# Designing a nanobody against an ACT domain-containing protein

The target is an ACT domain-containing protein from Eubacteriales.

Target sequence: MAIKQLSIFVENKEGKLVTITDSIANAGIDIRALSVADTQDFGIFRLIVTDPEKAKEALESSGCFVSITQVVGVSIPDEPGSLAKIVNILARYNINIEYMYAFITVSGKEASVVLRVADNEAAEKILTENGVKLLEESDIVKF

Starting nanobody, numbered sequentially along the chain: EVQLVESGGGVVQPGGSLRLSCVASRINYKLDLVAWYRQTPGNQRDWLATIVMSRYQTYADSVKGRFTVSRDNAKNTVYLQMNSLRPEDTALYYCRDEENGYWGQGTLVTVSS

Backbone model:
């Protein structure tokens, strides 16, 4: 089952990370993963948080452009080659990874990764059939 | 996988208008951050306009006042309305999903008498 990512679009990134992280912290929400990307004239902040709907509301009240994007979360052994195996499984089935990033926190001997793909259901099925553990929203909360 | 598809290009006289369209090949694909670019032979692609979530638009100075970017949410389509066209607007026009990095194939606009 896909998990929720916040996609935050900002025209000028200067100082925005502080504003975004403060807004989320003031709402009592934890950030589990974060990625920043640039385009021609907009920055994109991508966040996995404990309460995405509440975070979206808080950020919109601060004037941010916020969308909720469905992404695939995976849990992998924190060992050499674990990520490469995931990438190779998806490549074998011609599933393009549009972007990926790691969770900030590590639970035990496992690492968690966000994968953005065009078809979440297809990717989830293939990953599950190849023995890959998928994250659910409940996993995001209990970090 | 996902492809963006531009349409609406063609030949037009100076002072004329064209409306370009951009759609994603995958139904229900989110297009939250879309930009239009153009390219002439031997040059880099030039940014023209960006639309964010149907709510905010920005424009390059060279096209401000003549071009308008818009979005029809029901059709999941982004438009570039080009008015008062000039011969120097002749180029291959591209849309790009700025969030995920997908380009369209381009649609040719020729402005000539």
């Amino acid at each position: 089952m896909a998990i929720k990512q916040l996609s935050i679009f900002v025209e000028n990134k200067e100082g925005k990370l502080v504003t975004i992280t403060d807004s989320i912290a003031n709402a009592g929400i934890d950030i589990r993963a974060l990625s920043v990307a640039d385009t021609q004239d907009f920055g994109i902040f991508r966040l996995i948080v404990t309460d995405p709907e509440k975070a979206k509301e808080a950020l919109e009240s601060s004037g941010c452009f916020v969308s909720i994007t469905q992404v695939v979360g995976v849990s992998i052994p924190d060992e050499p080659g674990s990520l490469a195996k995931i990438v190779n499984i998806l490549a074998r089935y011609n599933i393009n990874i549009e972007y990926m990033y790691a969770f900030i926190t590590v639970s035990g001997k496992e690492a968690s990764v966000v994968l953005r793909v065009a078809d979440n259901e297809a990717a989830e099925k293939i990953l599950t059939e190849n023995g890959v553990k998928l994250l659910e929203e409940s996993d995001i909360v209990k970090f | 996988e996902v492809q963006l598809v531009e349409s609406g290009g063609g030949v037009v006289q100076p002072g004329g208008s064209l409306r370009l369209s951009c759609v994603a090949s995958r139904i229900n694909y989110k297009l939250d951050l879309v930009a239009w670019y153009r390219q002439t032979p031997g040059n880099q692609r030039d940014w023209l306009a960006t639309i964010v979530m149907s709510r905010y638009q920005t424009y390059a100075d060279s096209v401000k006042g003549r071009f308008t970017v818009s979005r029809d949410n029901a059709k999941n389509t982004v438009y570039l309305q080009m008015n008062s066209l000039r011969p120097e607007d002749t180029a291959l026009y591209y849309c790009r999903d700025e969030e995920n990095g997908y380009w369209g194939q381009g649609t040719l606009v020729t402005v000539s008498s």

Every structure and binding outcome here comes from computation, and none has been measured.

## Round 1: L33V and Y56K

Combining L33V in CDR1 with Y56K in CDR2 is expected to reduce affinity. The binder's Leu33 rests against target Phe9, Phe42 and Ile44, and the shorter valine no longer reaches Ile44. Lys56 trades tyrosine's hydrogen bond to target Glu11 for a salt bridge, but gives up the ring's packing on Phe42 and Phe65. Lost hydrophobic contact at either position could be responsible. The starting design remains the current lead.

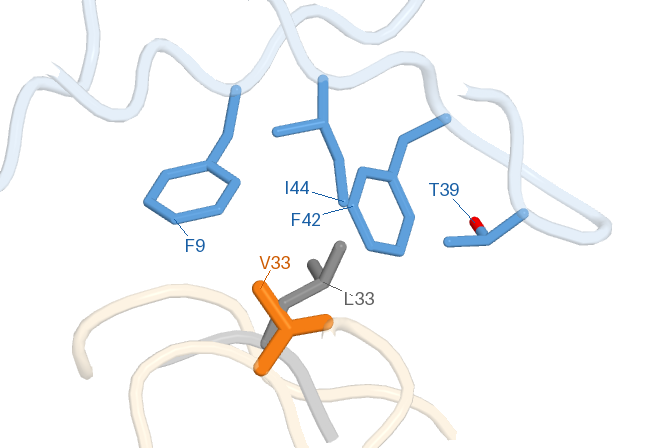
L33V is shown near Phe9, Phe42 and Ile44, with the old side chain gray, the new one orange and target residues blue. Each close-up shows one of several predicted models, with close polar atoms joined by dashes; some don't hold up in repeat predictions, and the text doesn't count them.

## Round 2: T50N and V52L

With T50N and V52L, both in CDR2, predicted affinity is much lower. In the current lead, Thr50 hydrogen-bonds to target Asp41 and touches Phe42, while Val52 sits against target Phe9, Phe42 and Phe65. The variant cannot be placed reliably on the target, so there are no new contacts to compare. Neither change is kept.

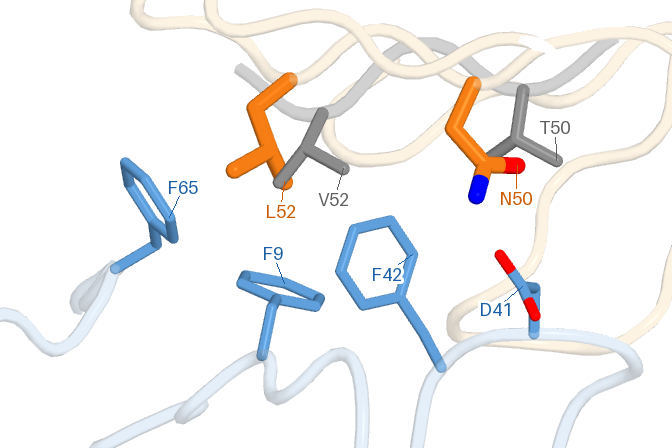
T50N and V52L are shown with target Phe9, Asp41, Phe42 and Phe65.

## Round 3: T58K and E99L

T58K in CDR2 and E99L in CDR3 are together expected to reduce affinity sharply. Lys58 forms a salt bridge with target Glu11 but loses threonine's hydrogen bond to Asp41. Leu99 preserves the packing on target Phe9 and Ile44 and the backbone hydrogen bond to Arg46, yet its nonpolar side chain cannot hydrogen-bond to Ser7 as glutamate does. The new salt bridge apparently fails to compensate, and the pair is dropped.

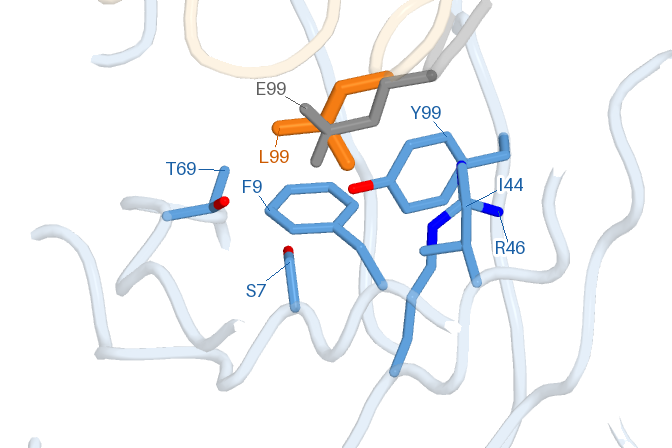
E99L is shown with target Ser7, Phe9, Ile44 and Arg46.

## Round 4: V52L

V52L on its own gives a much lower predicted affinity. Valine's contacts with target Phe9, Phe42 and Phe65 give way to an uncertain binding arrangement, which offers no structural explanation. This change is enough to produce a loss like that of round 2, leaving the effect of T50N unknown. Val52 stays.

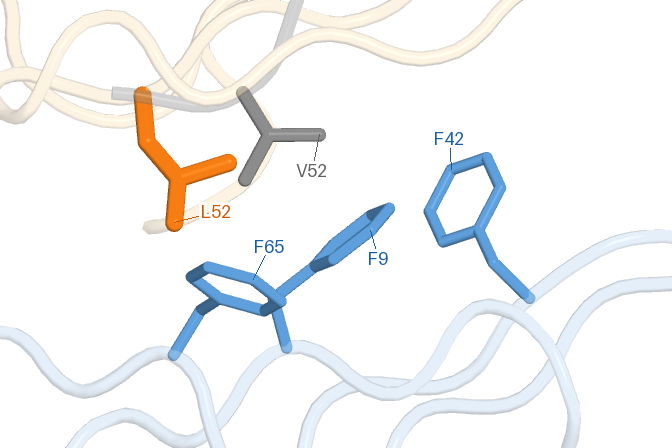
V52L is shown with target Phe9, Phe42 and Phe65.

## Round 5: R55I

The CDR2 change R55I is expected to enhance affinity. Arg55 has no consistent contact with the target, whereas isoleucine lies against target Phe65. Covering an aromatic ring with a branched hydrocarbon side chain plausibly accounts for the gain. Other contacts also shift: binder Tyr29 engages target Glu98 and Ala118, while binder Glu99 loses its hydrogen bonds to Ser7 and Arg46. The R55I variant becomes the current lead.

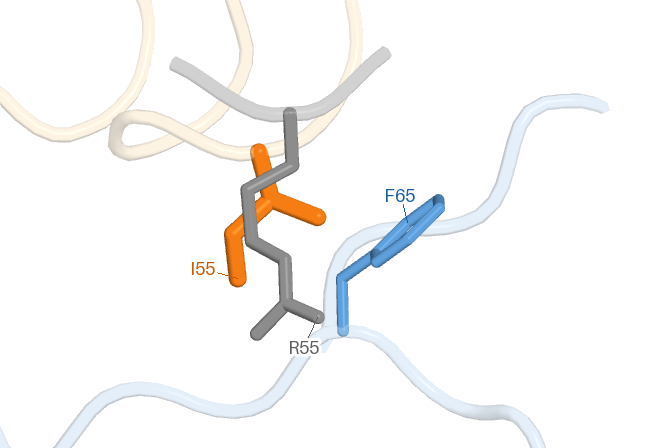
R55I is shown beside target Phe65.

## Round 6: D32S

Predicted affinity is lower with D32S in CDR1. Both side chains touch target Phe9, but only aspartate hydrogen-bonds to target Ser67. Serine may be too short to span that gap. Although binder Glu99 recovers its hydrogen bonds, the design is not carried forward.

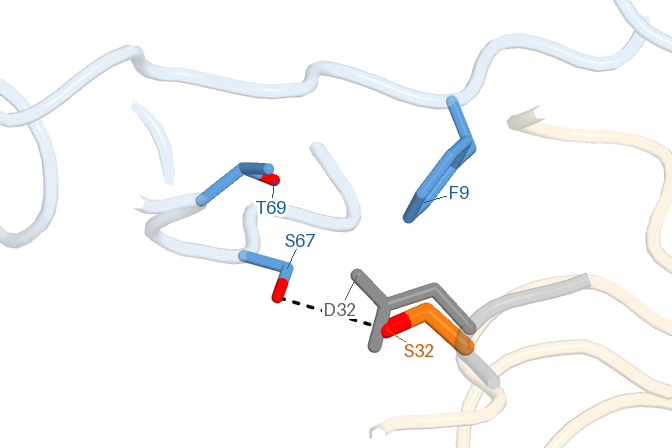
D32S is shown with target Phe9, Ser67 and Thr69.

## Round 7: Y56R and N100L

Pairing Y56R in CDR2 with N100L in CDR3 raises predicted affinity. Arg56 loses tyrosine's contact with target Phe42 but forms a salt bridge with Glu11 and still lies against Phe65, which Lys56 in round 1 does not. Leu100 gives up asparagine's hydrogen bond to target Glu98 and packs against both that residue and target Tyr99.

Charge pairing and added nonpolar contact are both reasonable explanations, but neither change is tested alone. Both join R55I in the current lead.

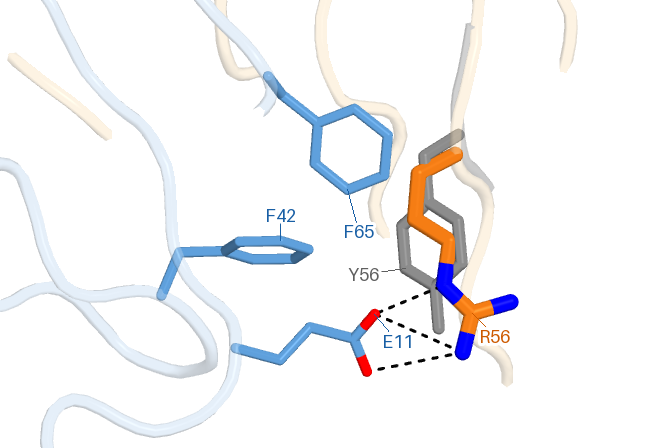
Y56R is shown with target Glu11, Phe42 and Phe65.

## Round 8: D32N

D32N leaves predicted affinity essentially unchanged. Asparagine is about the size of aspartate and keeps both the contact with target Phe9 and the hydrogen bond to Ser67. Taken with round 6, this suggests that reach and hydrogen bonding matter more here than negative charge. The current lead retains Asp32.

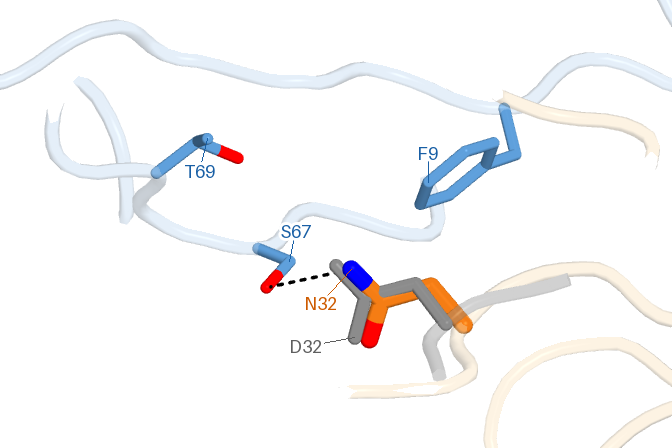
D32N is shown with target Phe9, Ser67 and Thr69.

## Round 9: V52L

Applied to the current lead, V52L has little effect on predicted affinity. Valine here touches target Phe9 and Phe42, and leucine extends to Phe65 as well. Meanwhile, binder Thr50 loses its packing on Phe42 and binder Met53 its packing on Phe9, so the extra bulk may simply redistribute contact. The contrast with round 4 shows how much a change can depend on the surrounding sequence. It is not adopted.

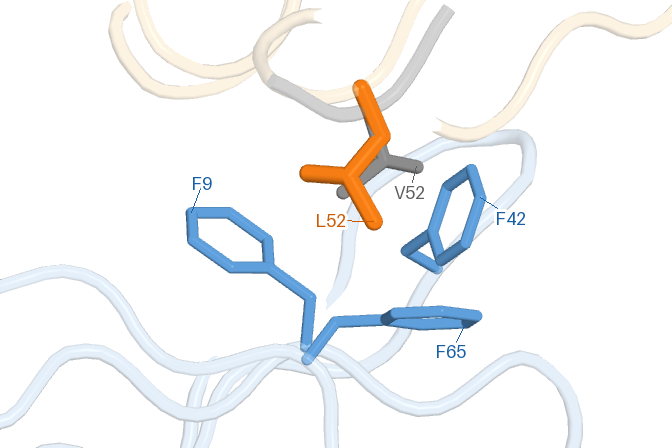
V52L is shown with target Phe9, Phe42 and Phe65.

## Round 10: I55L

Predicted affinity holds steady with I55L in CDR2. Leucine rests against target Phe65 just as isoleucine does. The position seems to reward a hydrophobic side chain of this size wherever it branches. Ile55 remains in the current lead.

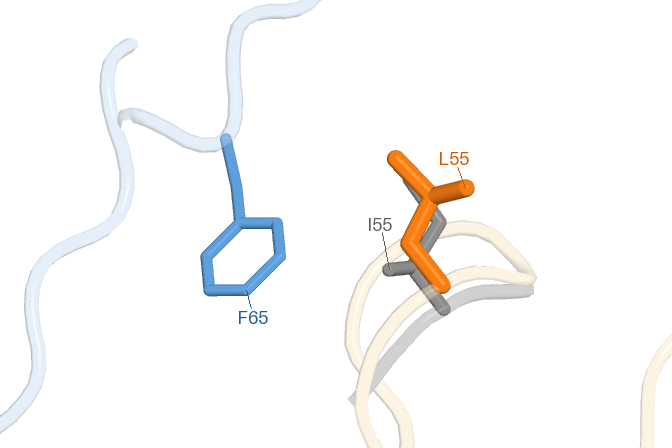
I55L is shown beside target Phe65.

## Round 11: E98D

The CDR3 change E98D is expected to leave affinity about the same. The binder's Glu98 touches target Thr39, while the shorter aspartate loses that contact and sits near the similarly charged target Asp41. Both differences look unfavorable, so the contacts do not readily explain the neutral result. The binder keeps its glutamate.

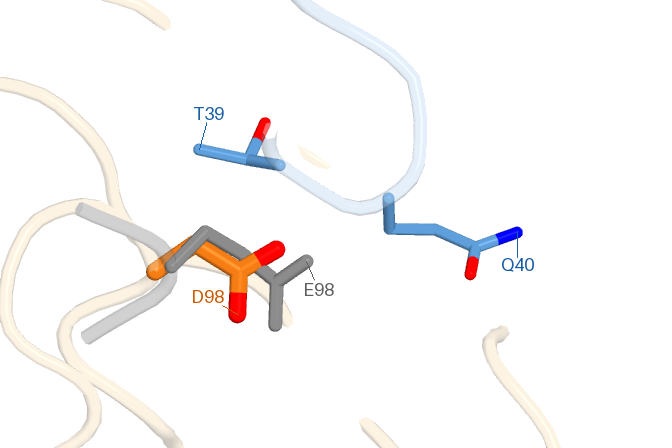
The binder's E98D change is shown with target Thr39 and Gln40.

## Round 12: Y29N and D32N

Two CDR1 changes, Y29N and D32N, are jointly expected to enhance affinity. Neither tyrosine nor asparagine at binder position 29 contacts the target consistently, and Asn32 preserves the contacts with target Phe9 and Ser67. The differences lie nearby. Binder Arg26 switches its salt bridge from target Asp119 to Glu98, binder Asn28 gains a hydrogen bond to the Ala118 backbone, and binder Lys30 loses its bonds to Ser67 and Ile68.

Since D32N alone is neutral on the same lead, the gain probably needs Y29N, perhaps to let the loop settle differently. Both changes enter the current lead.

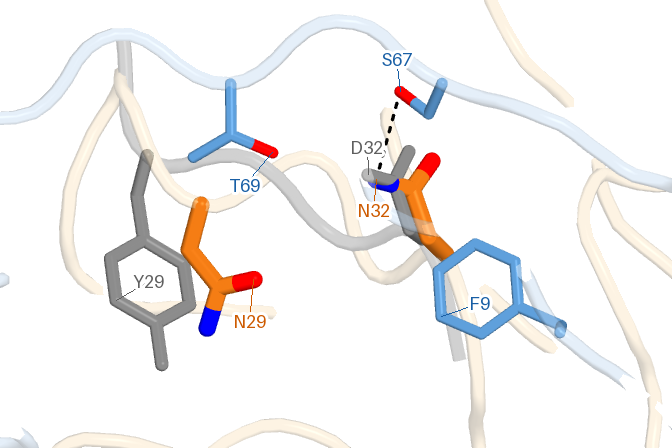
Y29N and D32N are shown with target Phe9, Ser67 and Thr69.

## Round 13: V52L

In this background, V52L lowers predicted affinity. Valine and leucine both touch target Phe9, Phe42 and Phe65, so the larger residue gains no new partner. Elsewhere, among other shifts, binder Leu33 loses target Ile44 and binder Asn28 loses its bond to Ala118. Leucine may nudge the binder into a different fit, at a cost that varies with the background. Valine is retained.

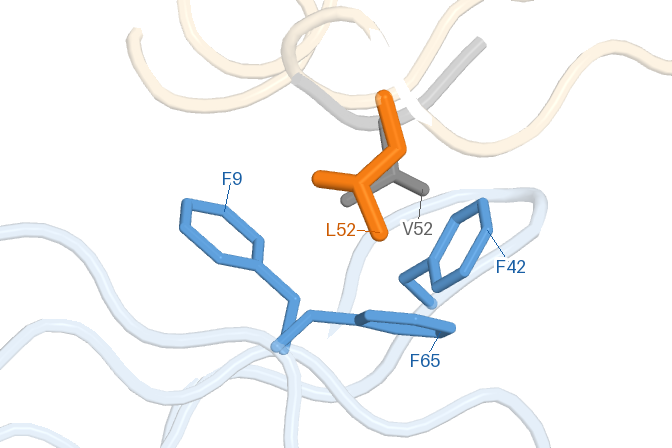
V52L is shown with target Phe9, Phe42 and Phe65.

## Round 14: Y102T

Y102T in CDR3 is expected to reduce affinity. The binder's Tyr102 lies against target Glu98 and hydrogen-bonds to it. Threonine also carries a hydroxyl but is probably too short, since it makes no lasting target contact. The salt bridge from binder Arg26 to the same glutamate disappears too. Tyr102 stays.

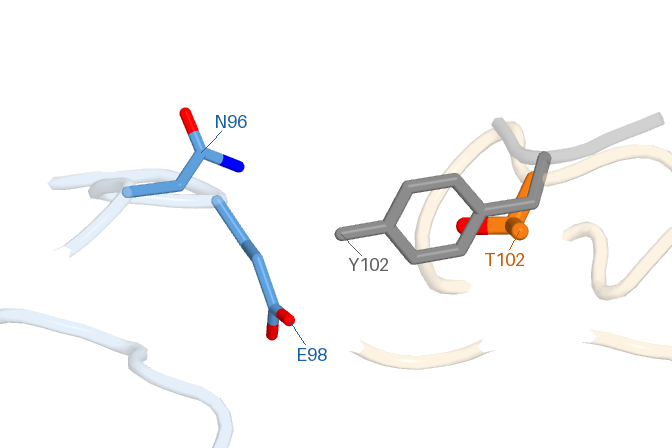
Y102T is shown with target Asn96 and Glu98.

## Round 15: L100Y and Y102K

Predicted affinity falls steeply when L100Y and Y102K are combined in CDR3. Tyr100 keeps leucine's contacts with target Glu98, Tyr99 and Arg116 and adds a hydrogen bond to Arg116. Lys102 forms a salt bridge with target Glu98 in place of tyrosine's packing and hydrogen bond. However, binder Arg26 loses its own bridge to that residue, and binder Asn28 lets go of Ala118. Lysine may compete with Arg26, though Tyr100 could also be at fault. Both changes are discarded.

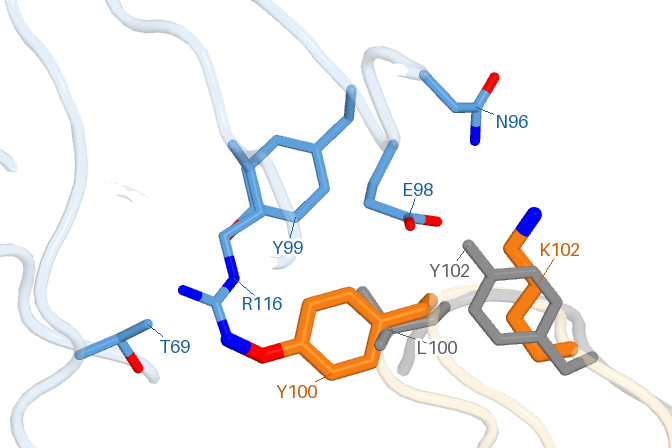
L100Y and Y102K are shown with target Glu98, Tyr99 and Arg116.

## Round 16: N32D and L33M

Making N32D and L33M in CDR1 is expected to reduce affinity greatly. Asp32 makes the same contacts as asparagine. Met33 keeps target Phe9 and Phe42 but touches Thr39 instead of Ile44, and the binder's framework residue Trp47 loses Gln40 and Asp41. As in round 1, replacing Leu33 coincides with losing Ile44, although the restored charge at position 32 may also matter beside Asn29. The current lead stands.

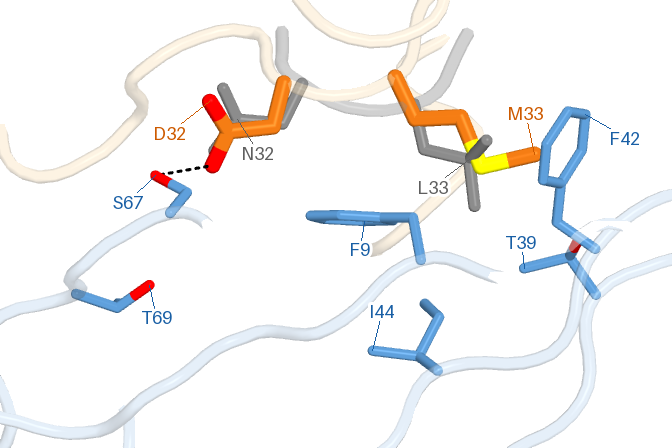
N32D and L33M are shown with target Phe9, Thr39, Phe42, Ile44 and Ser67.

## Round 17: R26Y and Y102W

With R26Y in CDR1 and Y102W in CDR3, predicted affinity is lower. Trp102 reproduces tyrosine's packing and hydrogen bond at target Glu98. Tyr26 has no stable target contact, forfeiting arginine's salt bridge to that glutamate and its packing on Ala118. Losing arginine is the likelier cause, even though this removes a positive charge near target Arg116, but the changes are not separated. Neither is kept.

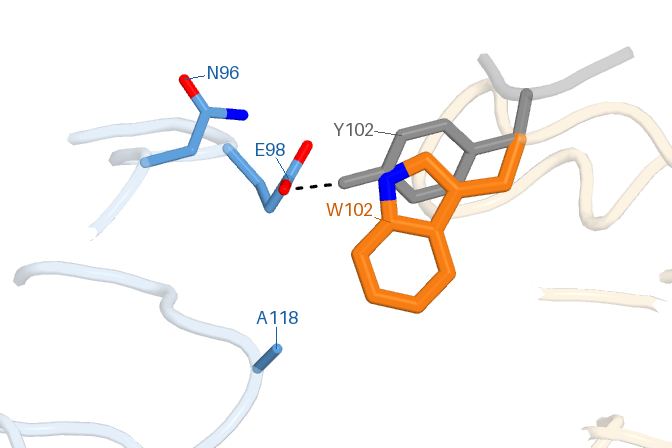
Y102W is shown with target Asn96, Glu98 and Ala118.

## Round 18: N28K and T50D

N28K in CDR1 together with T50D in CDR2 gives a far lower predicted affinity. Lys28 only grazes target Ala118, whose backbone accepts asparagine's hydrogen bond, and binder Arg26 loses its contacts. Asp50 replaces threonine's hydrogen bond to target Asp41 with a nearby negative charge and no longer packs on Phe42. Repulsion and lost hydrogen bonds may both contribute, and the pair is set aside.

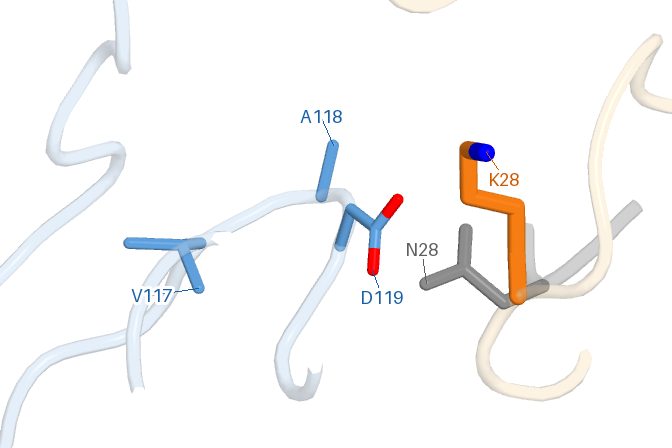
N28K is shown with target Val117, Ala118 and Asp119.

## The resulting design

The best design is the lead from round 12, carrying Y29N, D32N, R55I, Y56R and N100L. Its predicted affinity is much higher than that of the starting nanobody, and its interface is modelled with confidence.

Sequence of the best design: EVQLVESGGGVVQPGGSLRLSCVASRINNKLNLVAWYRQTPGNQRDWLATIVMSIRQTYADSVKGRFTVSRDNAKNTVYLQMNSLRPEDTALYYCRDEELGYWGQGTLVTVSS

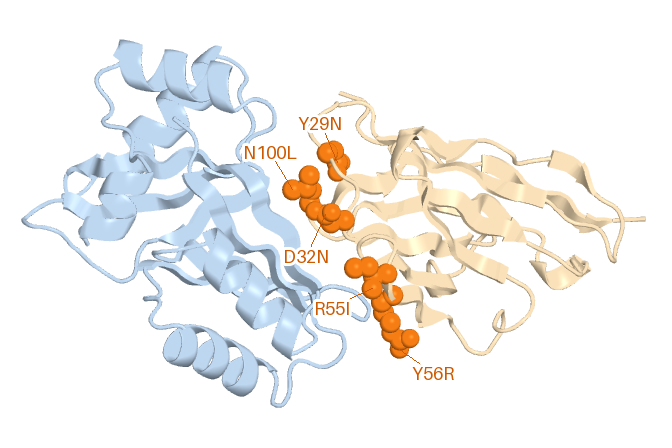
The whole complex is shown with the target pale blue, the binder pale orange and the side chains that differ from the start as orange spheres.

## What the predictions favor

The predictions favor hydrophobic cover for target Phe9, Phe42, Ile44 and Phe65, supplied by binder Leu33, Val52, Met53 and either isoleucine or leucine at 55. More bulk is not necessarily useful, since leucine at 52 is neutral at best.

Around this patch, they favor polar groups with the right reach. Asparagine or aspartate at binder position 32 meets target Ser67, whereas serine falls short. Binder Thr50 and Thr58 hydrogen-bond to target Asp41, and binder Arg56 pairs with Glu11 while covering Phe65.

At the other side of the site, target Glu98 takes a salt bridge from binder Arg26 and a hydrogen bond from an aromatic residue at 102, with binder Leu100 packed alongside. Binder Asn28 holds the target's Ala118 backbone, an arrangement that appears once positions 29 and 32 are both asparagine.

The predictions argue against shrinking Tyr102 to threonine. More tentatively, because the evidence comes from paired changes, they disfavor replacing Leu33 or Arg26, placing an acid beside target Asp41, and exchanging established packing or hydrogen bonds for a lysine salt bridge.